A phenylalanine on a β-strand, with alanine and valine side chains nearby, marked the site addressed on this SET domain-containing protein from Acalyptratae flies. The binder was a 63-residue miniprotein.

Target sequence: METHHDGGVGRLRTKEKILRGAFICEYAGELLTTSEATRRLKINEELGWMNYVLVLNEHTSEQKQQVTIVDPSRRGNIGRYLNHSCEPNCQIAAVRIDCPLPKIGIFAGRDIPAWEELCFHYGGEGQYKKVNNGKNCLCAAATCTGFMPNTEIGE

Starting binder: GYPIAVYKRKDIIEMRIYNKKGKLLAVYIASKKGSKRSKILYKRILKIRKKLKKGELPFYLLV

In silico complex, binder last:
């Protein structure tokens, strides 16, 4: 996989075809408390810095949920370069190996041709939210309204 | 019930849980040669697979 920059925007592309369901990479980063995530988001907004924070919401019982917050800004991997698309080719899932804390896995949601840009939907439909850096969406998908999903993290 | 796929490869078992629309929600990976926690999870996933094959859980088995 390679990162390509187009107009100052990094785009992660696959060198080879990826089959549906294949694991692509982890969305790796520092695990944050809600308090620390809120603090970093405020600082980044004030300084005009990029946000990479992703919040994973899991339901452990009828009335309980587990929240995992990952920030790859300081320590992370290529997973932070996946852009948003209204019609994504990747999906996010919680992965547990030998720890009760989940890792955030990026998986192919369909077959992905070689050299296609890898992307996921930042809105997450209640499963997760990736914090946006702006309100305009440039994904060019046929169903795109031109706006990013609302992914603000509650207090 | 939600669809569940269980893949077993040599010493490793992987369980994937999907929503009704086919979206992947969760993945559990365990090894029978791994940590104590991983060995417990391995046996638990095997038991879940067995119950799914018998129709004893409110989920259904894809593979």
């Amino acid at each position: 996989m390679e990162t390509h920059h187009d107009g100052g925007v990094g785009r992660l592309r696959t060198k080879e075809k990826i089959l549906r369901g294949a694991f692509i990479c982890e969305y790796a980063g520092e695990l944050l408390t809600t308090s620390e995530a809120t603090r970093r988001l405020k600082i980044n907004e004030e300084l005009g810095w990029m946000n990479y924070v992703l919040v994973l919401n899991e339901h452990t019982s009828e009335q309980k949920q587990q929240v995992t917050i990952v920030d790859p800004s300081r320590r992370g991997n290529i997973g932070r370069y996946l852009n948003h698309s209204c019609e994504p080719n990747c999906q996010i899932a919680a992965v547990r190996i030998d720890c009760p804390l989940p890792k955030i896995g990026i998986f192919a949601g369909r077959d992905i041709p070689a050299w296609e840009e890898l992307c996921f939907h930042y809105g997450g439909e209640g499963q997760y939210k990736k914090v946006n850096n702006g309100k305009n969406c440039l994904c060019a998908a046929a169903t795109c309204t031109g706006f990013m999903p609302n992914t603000e993290i509650g207090e | 019930g939600y669809p569940i796929a269980v893949y077993k490869r040599k010493d490793i078992i992987e369980m994937r849980i999907y929503n009704k629309k086919g979206k992947l929600l969760a993945v559990y990976i365990a090894s029978k040669k791994g940590s104590k926690r991983s060995k417990i999870l391995y046996k638990r996933i095997l038991k879940i697979r067995k119950k799914l094959k018998k129709g004893e859980l409110p989920f259904y088995l894809l593979v």

All structures and binding outcomes here were computed from modelled interfaces, not measured.

At the start, the binder's third strand paired with a target strand, L25, V27 and I29 making backbone hydrogen bonds to target A94 and R96. Binder R16, L24 and V27 gathered around the phenylalanine, target F107. Each candidate was made from, and compared with, the reference, meaning the best design so far. Residues below belong to the binder unless assigned to the target.

## Candidate 1

R37→A shortened a helix residue that had rested against target D98 and P100. In predicted binding, the advantage went to the reference. The alanine kept no steady contact, suggesting that this position needed a larger side chain to reach the target loop.

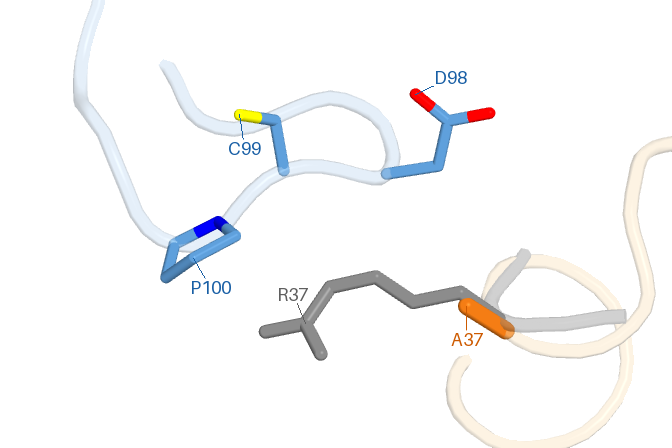
R37→A beside target D98, C99 and P100, with the old side chain gray, the new one orange and target residues blue. Throughout, dashed lines are the polar contacts of just the one model drawn; a bond that most other predictions lack is treated as absent in the text.

## Candidate 2

L24→M + L25→S + I29→F + L41→F changed the leucine lying on target Q91, A93 and F107, two strand-pairing residues, and a helix residue grazing target I97. So edited, the binder was predicted to bind far less strongly. It could not be placed reliably, leaving the responsible mutation unknown.

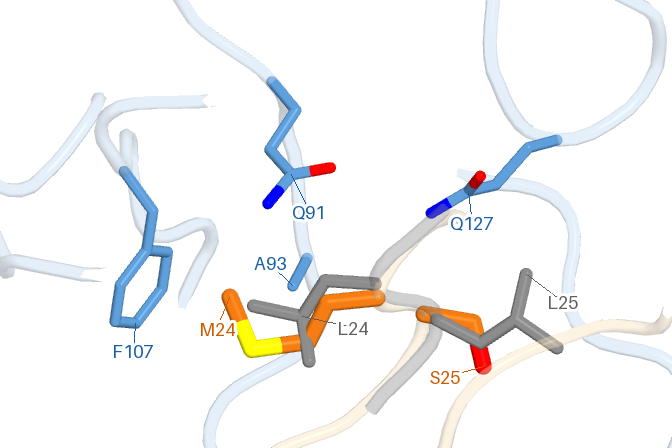
L24→M + L25→S with target Q91, A93, F107 and Q127.

## Candidate 3

A26→M + Y28→H altered the third strand, where A26 had brushed target A93 and A94 and Y28 had leaned on target R96. Given these mutations, the candidate was expected to fall far short of the reference. No dependable binding geometry emerged. Losing the tyrosine's packing was one possible cause.

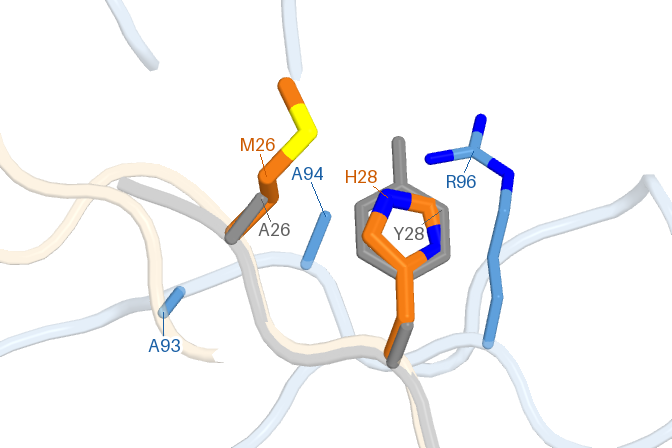
A26→M + Y28→H with target A93, A94 and R96.

## Candidate 4

A26→M + S35→T + S38→R enlarged the same alanine and two serines lightly touching target D98, with S38 also near target I97. The affinity prediction was a decline from the reference. M26 made only glancing contacts, R38 grazed target D98, and T35 had no steady partner. A new salt bridge from K23 to target E125 apparently did not compensate.

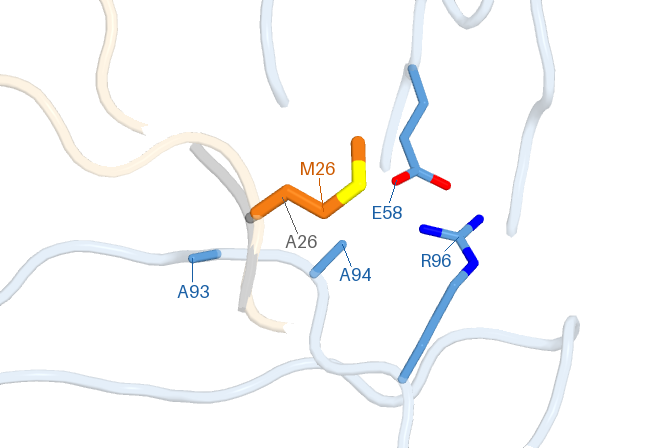
A26→M with target E58, A93, A94 and R96.

## Candidate 5

K23→Y + L24→I + S38→I replaced the leucine on target F107 and two marginal contacts, K23 near target Q91 and E125 and S38 near target I97 and D98. Scoring suggested essentially unchanged predicted binding, and the starting design remained the reference.

I24 kept the leucine's contacts, as suited a similarly sized hydrocarbon. The binder shifted, losing L25's backbone bond to target A94 while I29 and S31 gained hydrogen bonds to target D98, perhaps an even trade.

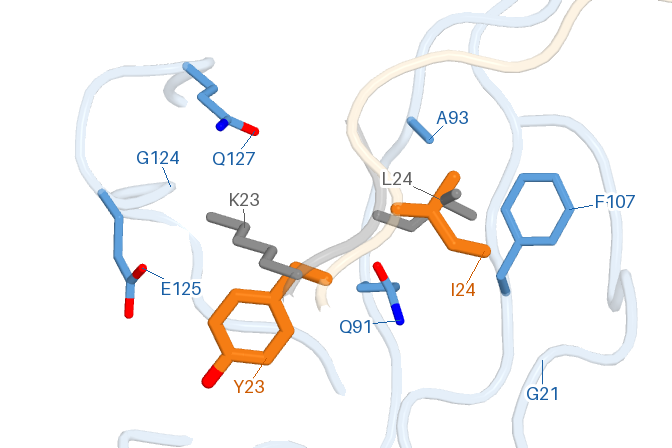
L24→I + K23→Y with target Q91, A93, F107 and E125.

## Candidate 6

L24→T + I29→T put small polar side chains where L24 had covered target A93 and F107 and I29 had met target I97. The predicted binding comparison heavily favored the reference. The model found no convincing complex, plausibly because threonine offered less nonpolar surface at both spots.

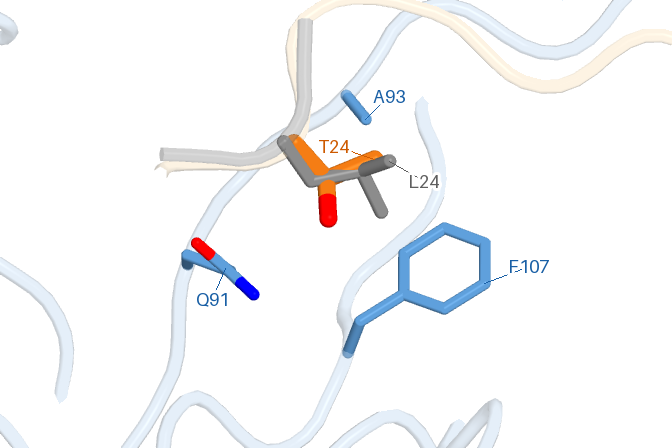
L24→T laid onto the reference's pose, with target Q91, A93 and F107.

## Candidate 7

L24→H + L25→W + V27→E + S35→K altered both aliphatic contacts with target F107, the residue paired with target A94, and a serine near target D98. With these mutations, the binder was expected to bind much more weakly. Its placement was uncertain. Burying glutamate against target V95 and F107 would probably be costly, although that mutation was not isolated.

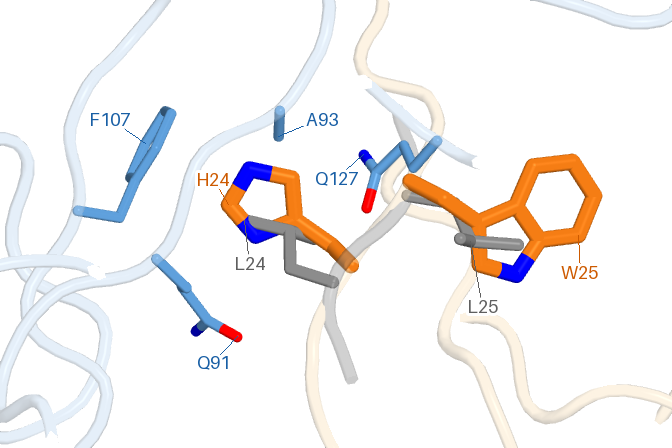
L24→H + L25→W laid onto the reference's pose, with target Q91, A93, F107 and Q127.

## Candidate 8

A26→W + L62→K changed the alanine skimming target A93 and A94 and a tail leucine with no steady contact. The candidate was expected to surpass the reference in binding, and it became the new reference.

W26 hydrogen-bonded to target E58, a natural acceptor for an indole NH, and K23 gained a salt bridge to target E125. K62 found no steady partner, but its charge could have mattered, so the credit stayed with the pair.

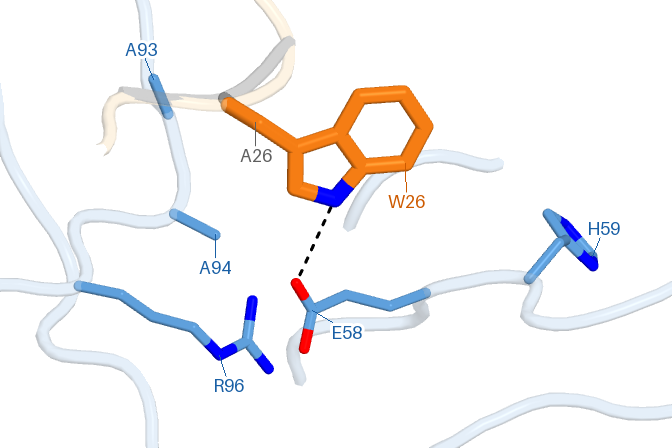
A26→W with target E58, H59, A93, A94 and R96.

## Candidate 9

V27→M replaced the valine whose backbone bonded to target A94 and R96 and whose side chain sat on target V95 and F107. Predicted affinity declined steeply from the reference, and no reliable arrangement was found. Hydrophobicity alone therefore seemed insufficient: valine is compact and β-branched, which favors strands, whereas the longer methionine may not have fitted.

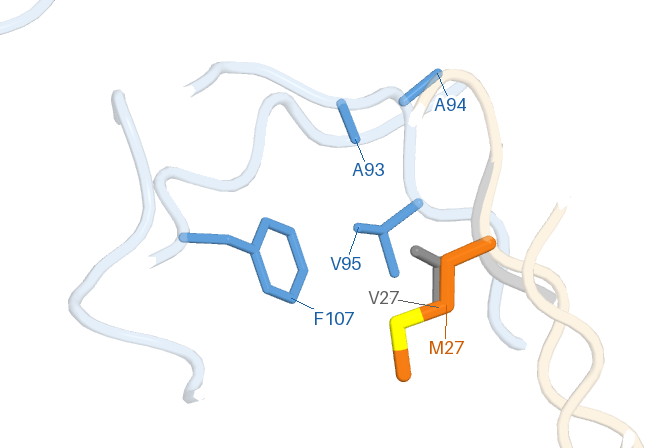
V27→M with target A93, A94, V95 and F107.

## Candidate 10

L24→E + Y28→F + R37→K + S38→V changed the leucine on target A93 and F107, the tyrosine on target R96, and two light contacts around target D98. Scoring pointed to far poorer predicted binding. The complex was too uncertain to inspect, but a carboxylate on the nonpolar patch was the likeliest chemical liability.

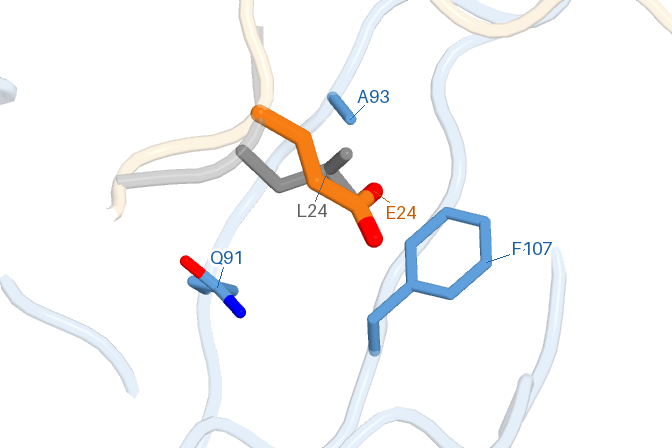
L24→E laid onto the reference's pose, with target Q91, A93 and F107.

## Candidate 11

K23→N + R37→Y + K39→R + F59→S replaced the lysine bridging to target E125, an arginine by now only grazing target D98, C99 and P100, and two residues without steady contacts. In predicted binding, the advantage went to the candidate, and all four mutations were carried forward.

Y37 settled against those three loop residues, while the salt bridge and a hydrogen bond from S35 to target D98 disappeared. R39 and S59 stayed off the interface. Aromatic rings pack well against proline, which may have outweighed the losses, though Y37 was not tested alone.

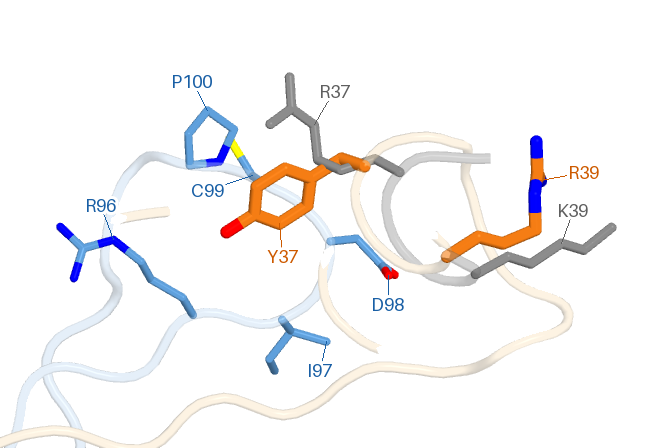
R37→Y + K39→R with target R96 through P100.

## Candidate 12

K21→A + L24→N + I29→V + Y60→Q changed a lysine paired with target E125, the leucine on target A93 and F107, the isoleucine on target I97, and a noncontacting tyrosine. Edited this way, the binder was predicted to hold the target far less strongly.

V29 preserved the isoleucine's contacts, but A21 lost the salt bridge, and N24 merely skimmed the patch without its backbone bond to target Q91. Those losses offered the more likely explanation.

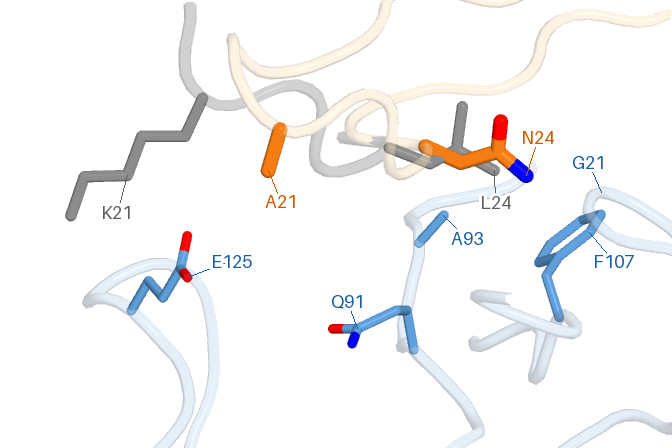
L24→N + K21→A with target Q91, A93, F107 and E125.

## Candidate 13

N23→Q + L24→K + V27→A + Y60→W altered the leucine and valine on target F107, an asparagine near target Q91 and E125, and the noncontacting Y60. The candidate was expected to fall well below the reference in binding, by a wide margin. It had no trustworthy placement, possibly because charging one nonpolar contact and shrinking the other left the patch poorly covered.

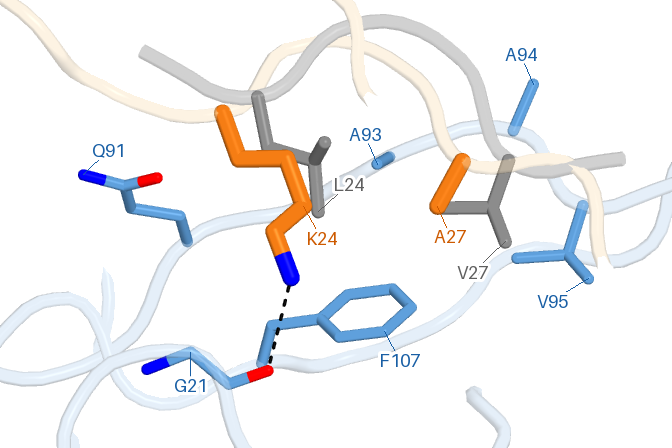
L24→K + V27→A with target Q91, A93, V95 and F107.

## Candidate 14

W26→Y + Y28→E + Y60→D replaced the hydrogen-bond donor to target E58, the ring on target R96, and again Y60. The affinity prediction was a large decline, with no well-defined complex. Glutamate might seem a good partner for target R96, but the tyrosine's flat packing surface may have mattered more, and the added acids may have repelled target E58.

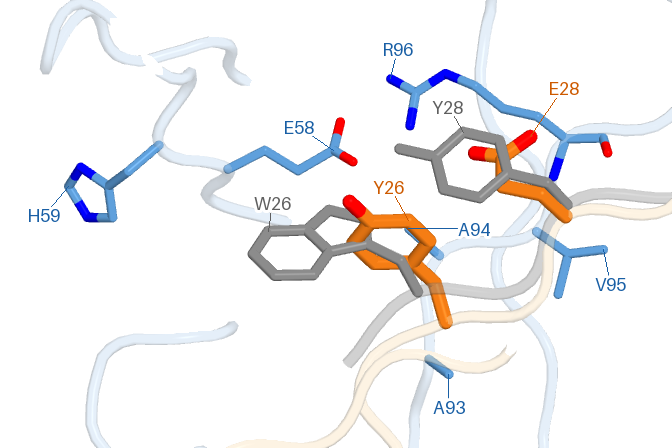
W26→Y + Y28→E laid onto the reference's pose, with target E58, H59, A94 and R96.

## Candidate 15

S31→R + I48→N + Y60→F changed a strand, a helix and a loop residue, none in steady contact with the target. Scoring suggested better predicted binding, and this candidate became the reference.

R31 lay against target D98 and formed a salt bridge with it, and S35 also closed onto that aspartate. N48 and F60 remained unengaged. Arginine's reach and complementary charge were thus a plausible, though unisolated, source of the gain.

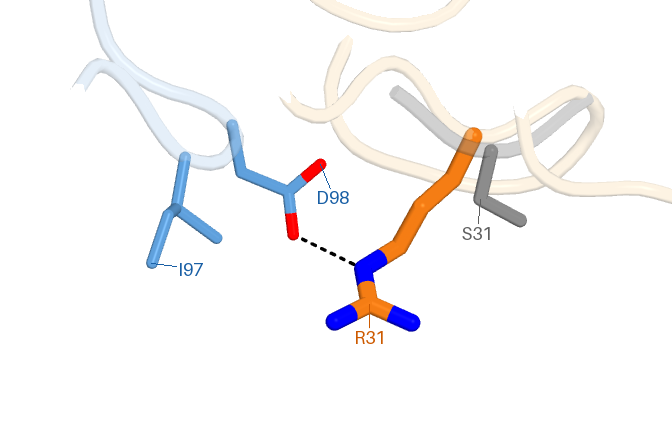
S31→R with target I97 and D98.

## Candidate 16

N23→H + L25→Y + V27→Y + Y37→M changed residues that had, respectively, hydrogen-bonded to target E125, rested on target Q127, covered target V95 and F107, and lain along target D98 to P100. In predicted binding, the reference won by a wide margin. The binder could not be positioned with confidence. Crowding at position 27 would fit the earlier methionine result, although the other mutations may have contributed.

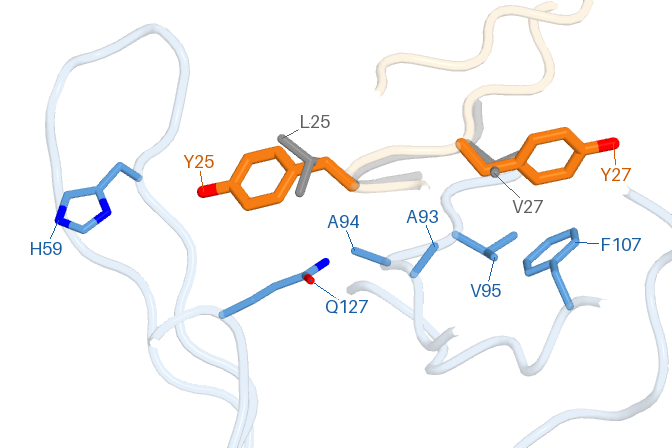
V27→Y + L25→Y with target A94, V95, F107 and Q127.

## Candidate 17

M15→A + W26→S + N48→D replaced two noncontacting residues and the tryptophan that bonded to target E58 and leaned on target T60. With these mutations, the binder was predicted to bind less strongly.

S26 sat against target A94, L24 gained packing with target Q91, and I29 added a backbone bond to target D98. Meanwhile N23 lost its bond to target E125 and S35 its packing with target D98. These mixed changes did not clearly explain the result.

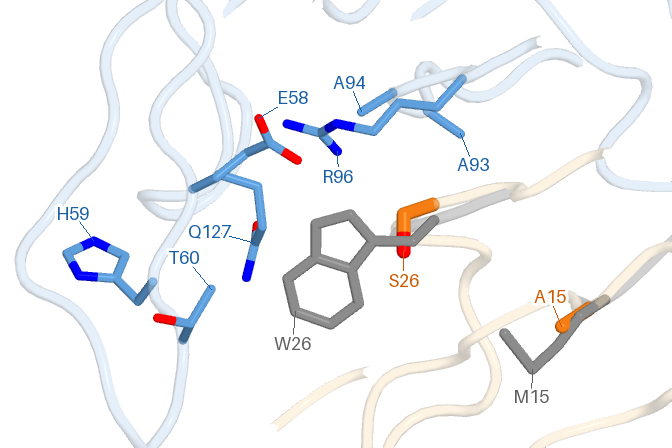
W26→S + M15→A with target E58, T60, A94 and R96.

## Candidate 18

K21→L + V27→T + L57→M altered a lysine brushing target E125, the valine on target V95 and F107, and a leucine against target T60. The candidate was expected to fall far short of the reference in binding.

T27 kept the strand pairing but lost target F107, and L21 and M57 had no steady contacts. Target D98 gained backbone bonds from I29 and S35 but lost the R31 salt bridge and S35 packing. Since threonine resembles valine in shape, its polar hydroxyl was a reasonable suspect.

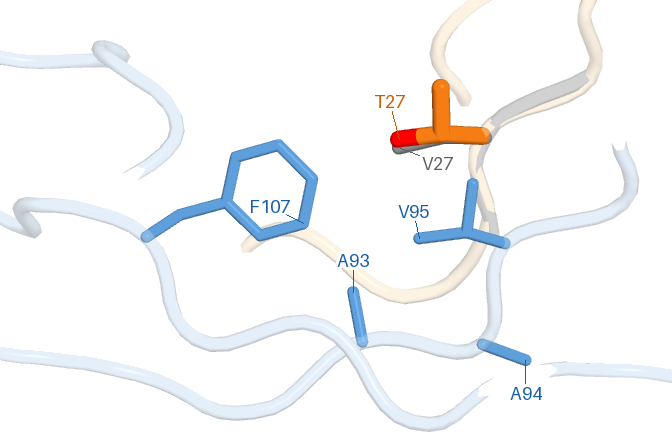
V27→T with target A93, A94, V95 and F107.

## Candidate 19

W26→S, by itself, removed the indole contacting target E58 and T60. Predicted affinity improved over the reference, and the mutation was kept.

S26 only brushed target A93, A94 and R96, and N23 lost its bond to target E125. However, K62 now lay against target E58 and T60, and the backbone of L57 bonded to target S61. The smaller residue may have made room for the binder's tail. Candidate 17's decline therefore probably involved M15→A or N48→D, showing how companions can mask a useful mutation.

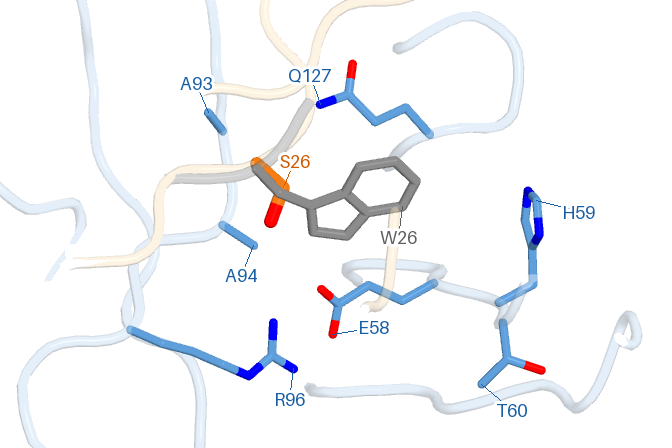
W26→S with target E58, T60, A93, A94 and R96.

## What the predictions favored

Candidate 19 was the best design overall, with a confidently modelled interface and far better predicted binding than the start. It carried K23→N + A26→S + S31→R + R37→Y + K39→R + I48→N + F59→S + Y60→F + L62→K.

Final binder: GYPIAVYKRKDIIEMRIYNKKGNLLSVYIARKKGSKYSRILYKRILKNRKKLKKGELPSFLKV

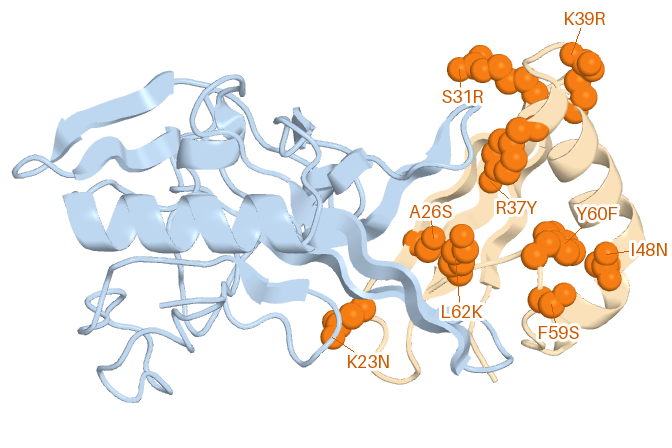
The final complex, with the target pale blue, the binder pale orange and side chains differing from the start as orange spheres.

The predictions favored a binder strand paired with target A94 and R96 through positions 25, 27 and 29, with R16, L24 and V27 surrounding target F107. Position 27 was best served by valine, and position 24 by leucine or isoleucine. Every other replacement there accompanied a large predicted loss, though only V27→M was tested alone. Tyrosine at 28 and a branched hydrocarbon at 29 covered target R96 and I97.

Around that core, the favored designs offered arginine at 31 to target D98 and an aromatic ring at 37 to the loop around target P100. In the final setting, a small serine at 26 suited a tail lying along target E58 to S61. The predictions argued against trimming position 37 to alanine and, above all, against charge or polarity at 24 and 27 or extra bulk at 27.